Engineer: What kind of surface does the nanobody cover on this target, the EIIB type-2 domain of the fructose-specific PTS EIIB'BC component from Vibrio cholerae?

Analyst: A patch of helices and neighboring loops, with both hydrophobic and charged side chains. All structures here, and every gain or loss in binding, come from computation and have no measurement behind them.

Engineer: The target sequence is: KKIVAITACPTGVAHTFMAAEALEAEATRQGHQIKVETRGSVGAKNQLTEQEIAAADLVIIAADIDVPLDRFNGKKLYKTSTGLTLKKTAQELSNAFA

The starting nanobody is: QVQLQESGGGLVQPGGSLRLSCIASGRIDSFYSVGWFRQVPGKERTFVSGIILRRGLTYYVNSVKGRFTISRDRAKNTVYLQMNSLKPEDTAVYYCAADPRYSPDAYWGQGTQVTVSS

Numbering runs sequentially along each chain, with no antibody scheme. What happens if the binder gets V to Y at position 34 in CDR1 and G to A at position 50 in CDR2?

Analyst: Predicted binding is weaker. Neither the starting design nor this mutant settles into a reliable pose, so no contacts can explain the difference. The starting design remains the current lead.

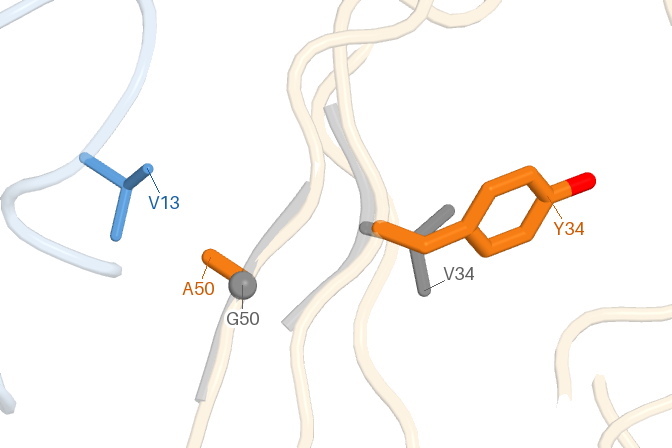
V to Y at position 34 and G to A at position 50 near target V13, with the old binder laid onto the new pose, old side chains gray, new ones orange and target residues blue. Each close-up shows one of several predicted models, with close polar atoms joined by dashes; the text counts only contacts that most of the models share.

Engineer: What about G to Y at position 35, in CDR1?

Analyst: It underperforms in silico and is dropped. Tyrosine puts a large ring where there was no side chain, but with both poses uncertain, crowding is only a guess.

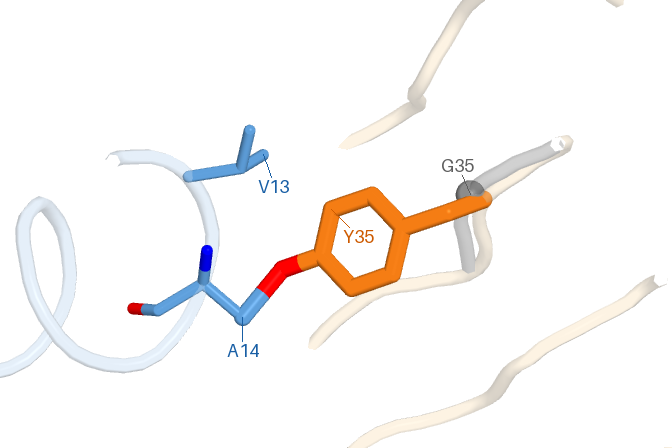
G to Y at position 35 near target V13 and A14, with the old binder laid onto the new pose.

Engineer: And P to K at position 104, in CDR3?

Analyst: The modelled interface improves, and this mutant becomes the current lead. There is now a credible pose, with the backbone of K104 hydrogen bonding to S41 in a target loop. Proline restricts the backbone and lacks an amide hydrogen, so removing it may matter as much as adding lysine.

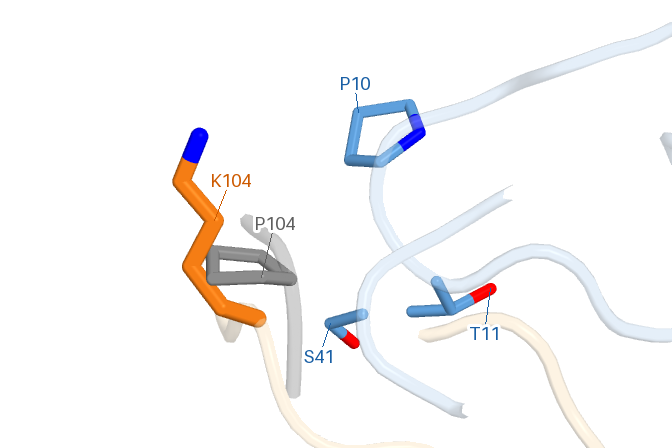
P to K at position 104, with target P10, T11 and S41.

Engineer: Take two CDR1 swaps, S to D at position 33 and G to R at position 35.

Analyst: Predicted affinity is much lower, so neither stays. In the current lead, S33 hydrogen bonds to the backbone of target H15, and G35 grazes target A14. The mutant has no dependable pose. There may be little room for charged groups against this helix, though either swap could be responsible.

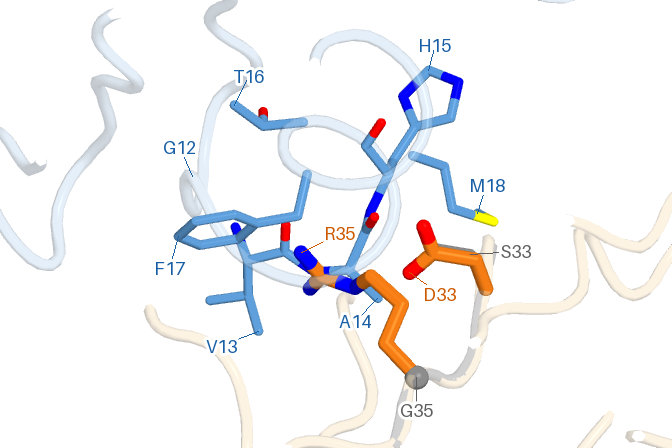
S to D at position 33 and G to R at position 35, laid onto the earlier pose beside target residues G12 through M18.

Engineer: How about F to I at position 31 in CDR1, with A to D at position 106 in CDR3?

Analyst: The pair is predicted to be very harmful and is discarded. F31 has no lasting contact with the target, whereas A106 rests against target V13, and with both changed the pose becomes uncertain. A carboxylate facing valine is a plausible cause, but it is not tested alone.

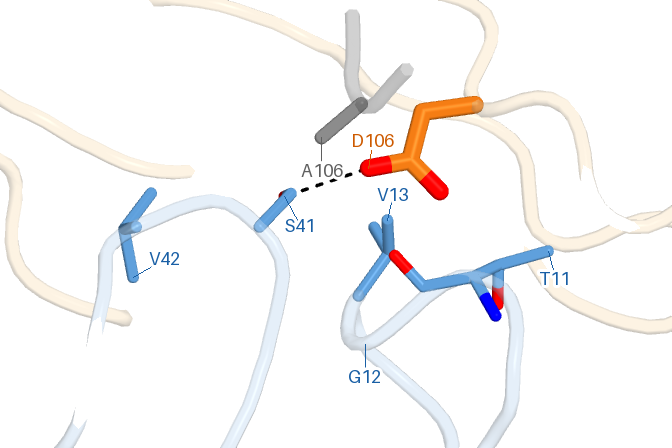
A to D at position 106, with target T11, V13, S41 and V42.

Engineer: What does Y to R at position 59, in CDR2, do?

Analyst: Predicted binding is stronger, and the swap is kept. The tyrosine lies against target M18, A22 and L86 and hydrogen bonds to the L86 backbone. Arginine gives up L86, still covers M18 and A22, and forms a salt bridge with target E21. Its long stem and charged tip seem suited to a hydrophobic patch with an acidic edge. Elsewhere, binder K65 also pairs with E21, binder L57 meets L86, and binder K104 reaches target P10.

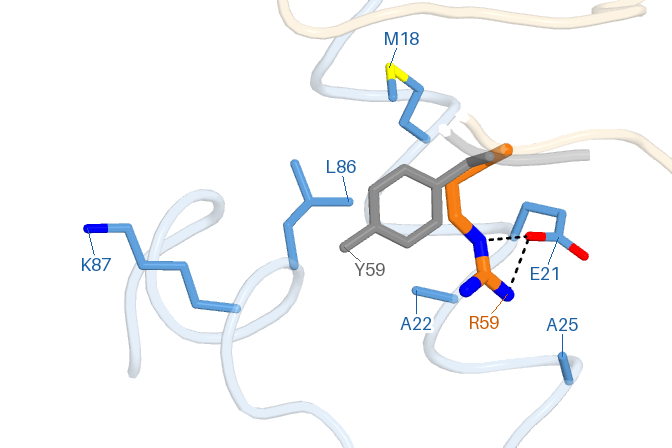
Y to R at position 59, with target M18, E21, A22, A25, L86 and K87.

Engineer: Suppose F to I at position 31 comes with I to L at position 52, in CDR2.

Analyst: That mutant outperforms the current lead in silico by a wide margin and replaces it. Position 31 still has no stable contact. I52 touches only target M18, while L52 fits against H15, M18 and L86. Binder F37 also gains target A14 and binder K104 leans on S41, although binder D99 loses V13. Leucine branches farther from the backbone and may fill this space better, but the credit belongs to the pair.

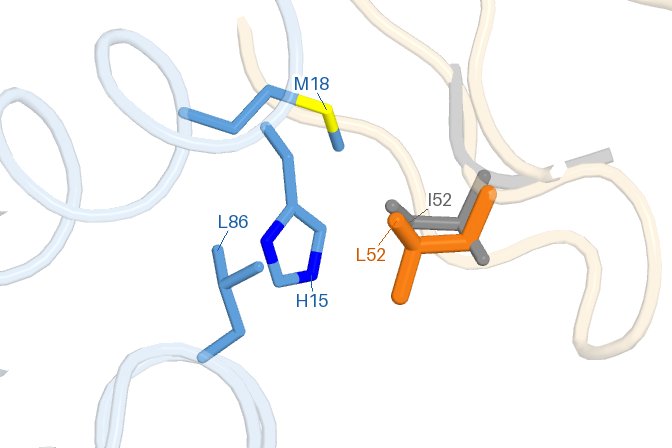
I to L at position 52, with target H15, M18 and L86.

Engineer: And D to Y at position 99, in CDR3?

Analyst: The modelled interface deteriorates sharply, so the aspartate stays. D99 sits against target A14 and hydrogen bonds to T11 and to the backbone of A14 and H15. With tyrosine, no convincing pose remains. Backbone amides at the start of a helix often welcome a small carboxylate, and a bulky ring probably cannot take its place.

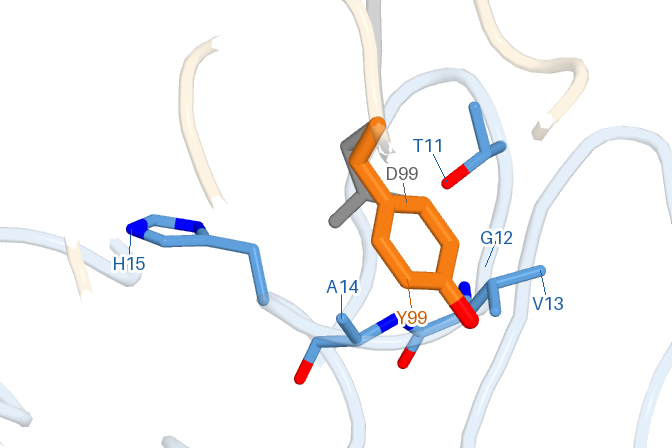
D to Y at position 99, laid onto the earlier pose beside target residues T11 through H15.

Engineer: What comes of I to L at position 51 and R to Q at position 55, both in CDR2?

Analyst: Predicted affinity is higher, and both swaps carry forward. Position 51 only brushes target M18, before and after. R55 lies against target K87, bringing like charges together, while Q55 keeps the contact without the charge. Relief of that repulsion is the likely explanation, though the swaps are not separated.

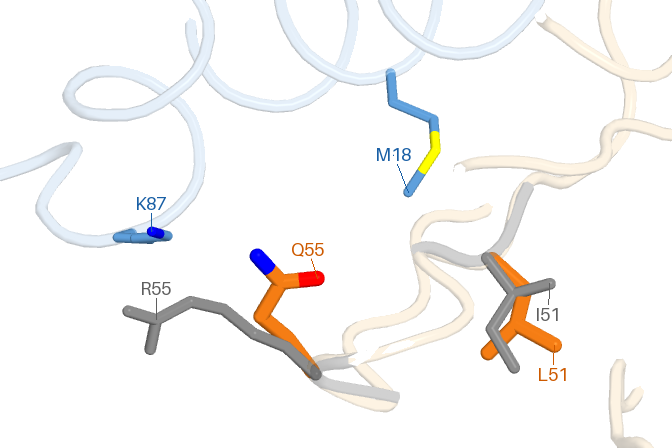
I to L at position 51 and R to Q at position 55, with target M18 and K87.

Engineer: Consider Y to H at position 32 in CDR1, with S to D at position 103 in CDR3.

Analyst: Predicted binding is far weaker, and the current lead stands. Histidine contacts target H15, as the tyrosine does. S103 skims target P10 and T11, D103 skims only T11, and neighboring binder K104 loses its hold on P10. CDR3 may have shifted, but these modest changes do not fully explain the drop.

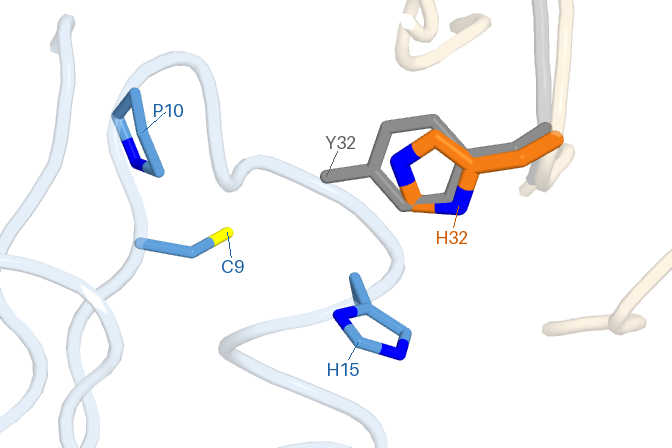
Y to H at position 32, with target C9, P10 and H15.

Engineer: What about Q to F at position 55 together with K to R at position 104?

Analyst: This mutant underperforms badly in silico and is set aside. F55 still touches target K87, and binder L57 now does too. K104 has close contact with target P10 and S41 and its backbone bond to S41, whereas R104 only grazes T11 and S41. Keeping the positive charge does not preserve that fit, though the phenylalanine may share the blame.

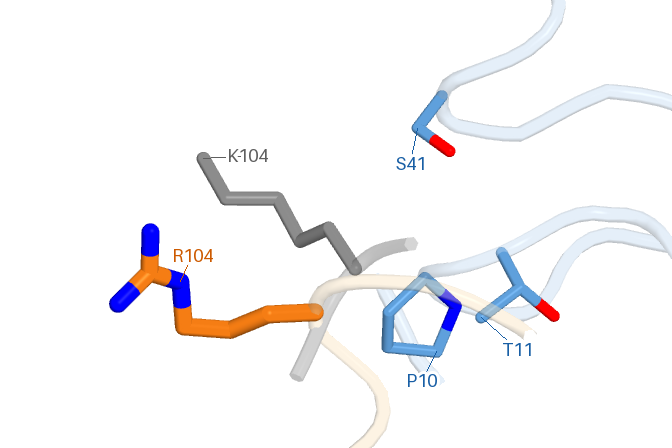
K to R at position 104, with target P10, T11 and S41.

Engineer: And Y to R at position 32?

Analyst: Predicted affinity falls a long way, so the tyrosine is retained. Both side chains lie against target H15, so the contacts alone give no reason. The earlier histidine mutant also fares poorly, which fits, without proving, a preference for tyrosine's broad, neutral ring.

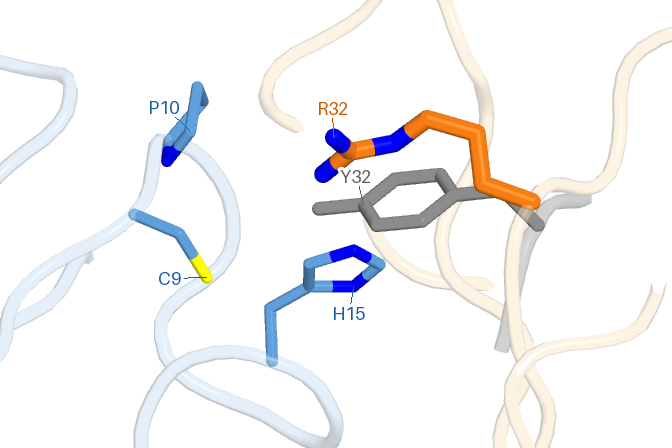
Y to R at position 32, with target C9, P10 and H15.

Engineer: How does S to V at position 33 fare with R to Y at position 59?

Analyst: The combination is predicted to be strongly harmful and is not kept. In the current lead, S33 lightly touches target A14 and H15, while R59 covers M18, A22 and L86 and pairs with E21. The mutant cannot be placed with confidence. Tyrosine cannot make that salt bridge, and valine may crowd the helix, but this mutant cannot tell those effects apart.

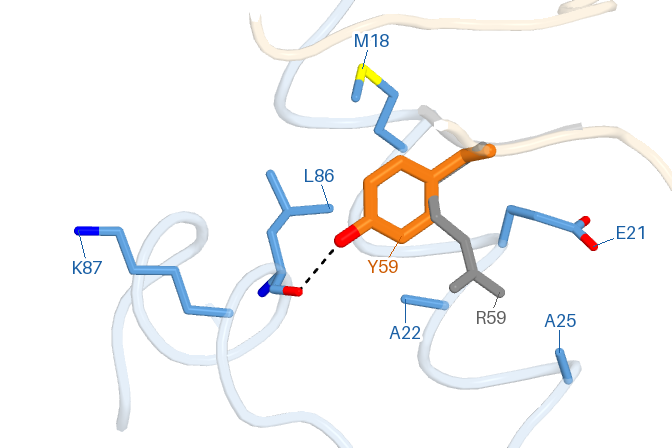
R to Y at position 59, with target M18, E21, A22, A25, L86 and K87.

Engineer: What if G to S at position 50 accompanies R to N at position 59?

Analyst: The modelled interface deteriorates severely, and the current lead is unchanged. G50 just reaches target M18, and R59 bridges to E21, but the mutant has no trustworthy pose. Asparagine lacks arginine's reach and charge, and serine adds bulk near M18. Either could contribute.

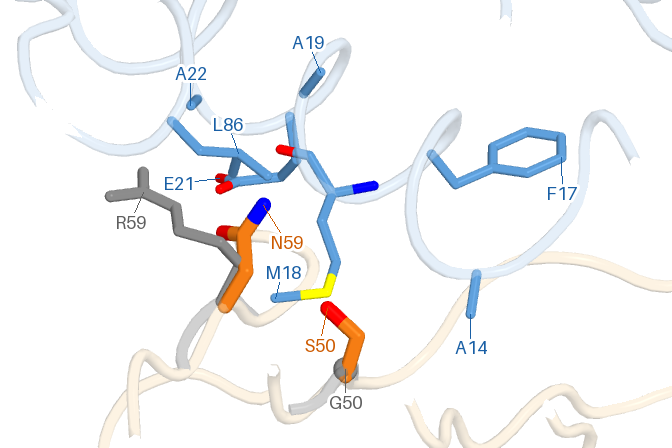
G to S at position 50 and R to N at position 59, laid onto the earlier pose near target A14, F17, M18, E21, A22 and L86.

Engineer: And R to Y at position 59 by itself?

Analyst: Predicted binding is much weaker, so arginine stays. Tyrosine keeps the contacts with target M18, A22 and L86 and adds a hydrogen bond to the L86 backbone. However, the E21 salt bridge disappears, and binder L57 loses L86. This isolated swap mirrors the earlier gain and suggests that the charge pair is worth more than the hydrogen bond.

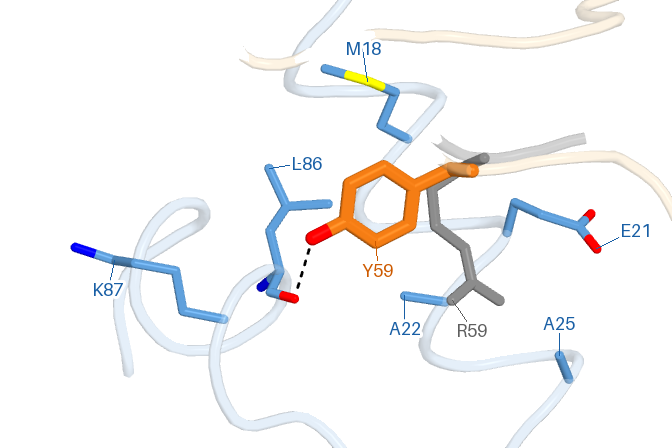
R to Y at position 59 alone, with target M18, E21, A22, A25, L86 and K87.

Engineer: What happens with L to V at position 51 and A to I at position 106?

Analyst: Predicted affinity is lower, and both are dropped. Position 51 stays at the fringe of target M18. I106 adds target V42 to alanine's T11 and V13 contacts. Binder S33 and D99 gain hydrogen bonds to target H15, but D99 loses its bond to the H15 backbone, binder L52 loses H15, and binder F37 loses A14. The larger side chain may nudge the binder out of its fit, though it is not isolated.

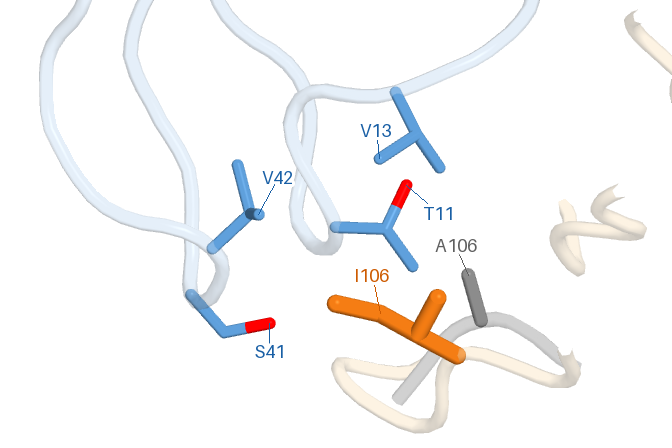
A to I at position 106, with target T11, V13, S41 and V42.

Engineer: And A to W at position 97 with K to S at position 104, both in CDR3?

Analyst: The mutant underperforms heavily in silico and is not adopted. A97 hardly reaches target V13, while W97 presses on V13 and A14. S104 retains target P10 and the backbone bond to S41, but loses lysine's packing against S41. Binder F37 loses A14, binder P100 loses T11, and binder D99 loses the H15 backbone. Tryptophan may be displacing its neighbors, although the shorter serine could also matter.

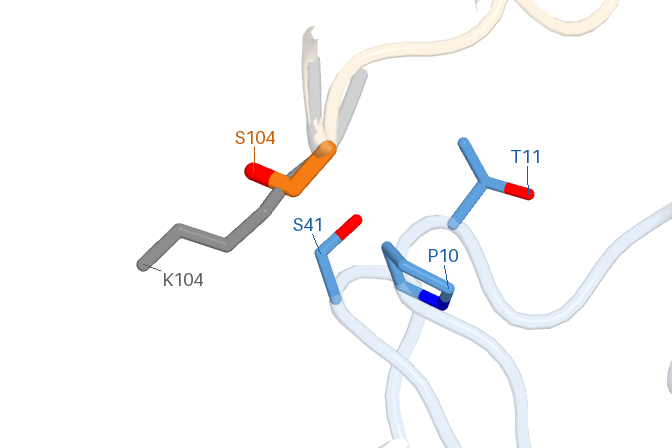
K to S at position 104, with target P10, T11 and S41.

Engineer: Which design comes out best overall?

Analyst: The current lead, with I31, L51, L52, Q55, R59 and K104. It has a confident modelled interface and far stronger predicted binding than the start. Its sequence is: QVQLQESGGGLVQPGGSLRLSCIASGRIDSIYSVGWFRQVPGKERTFVSGLLLRQGLTRYVNSVKGRFTISRDRAKNTVYLQMNSLKPEDTAVYYCAADPRYSKDAYWGQGTQVTVSS

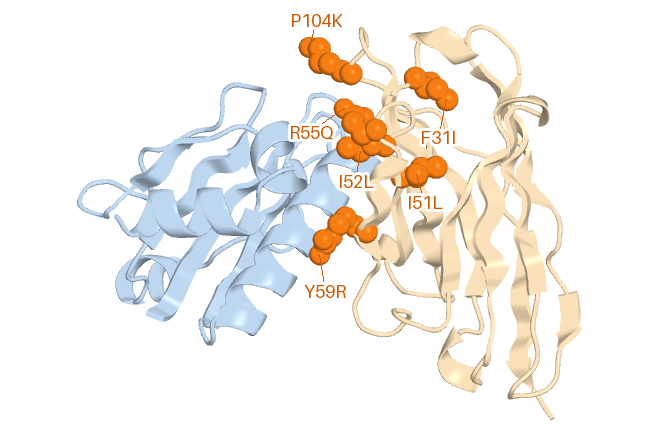
The whole final complex, with the target pale blue, the binder pale orange and side chains that differ from the start as orange spheres.

Engineer: So what does this target want from a binder?

Analyst: The predictions favor hydrophobic cover for its helices. Binder F37, F47 and W108 in the framework share target V13, A14, F17 and M18, while binder L52 and L57 meet L86, and binder Y32 and L52 meet H15. They favor aspartate at binder position 99 for target T11 and the backbone of A14 and H15, and lysine at binder position 104 against P10 and S41, with binder P100 and A106 beside T11.

For charge, they favor arginine at binder position 59 opposite target E21, and probably a neutral residue such as glutamine at 55 beside target K87. Binder E44 also pairs with target K45, though no swap tests it.

They argue against proline at 104, a ring at 99, arginine at 32 and losing the charge at 59. Less certainly, since most of those swaps come in pairs, they discourage added bulk or charge at binder positions 33, 35, 50, 97 and 106, where small residues appear to let the nanobody sit close to the target.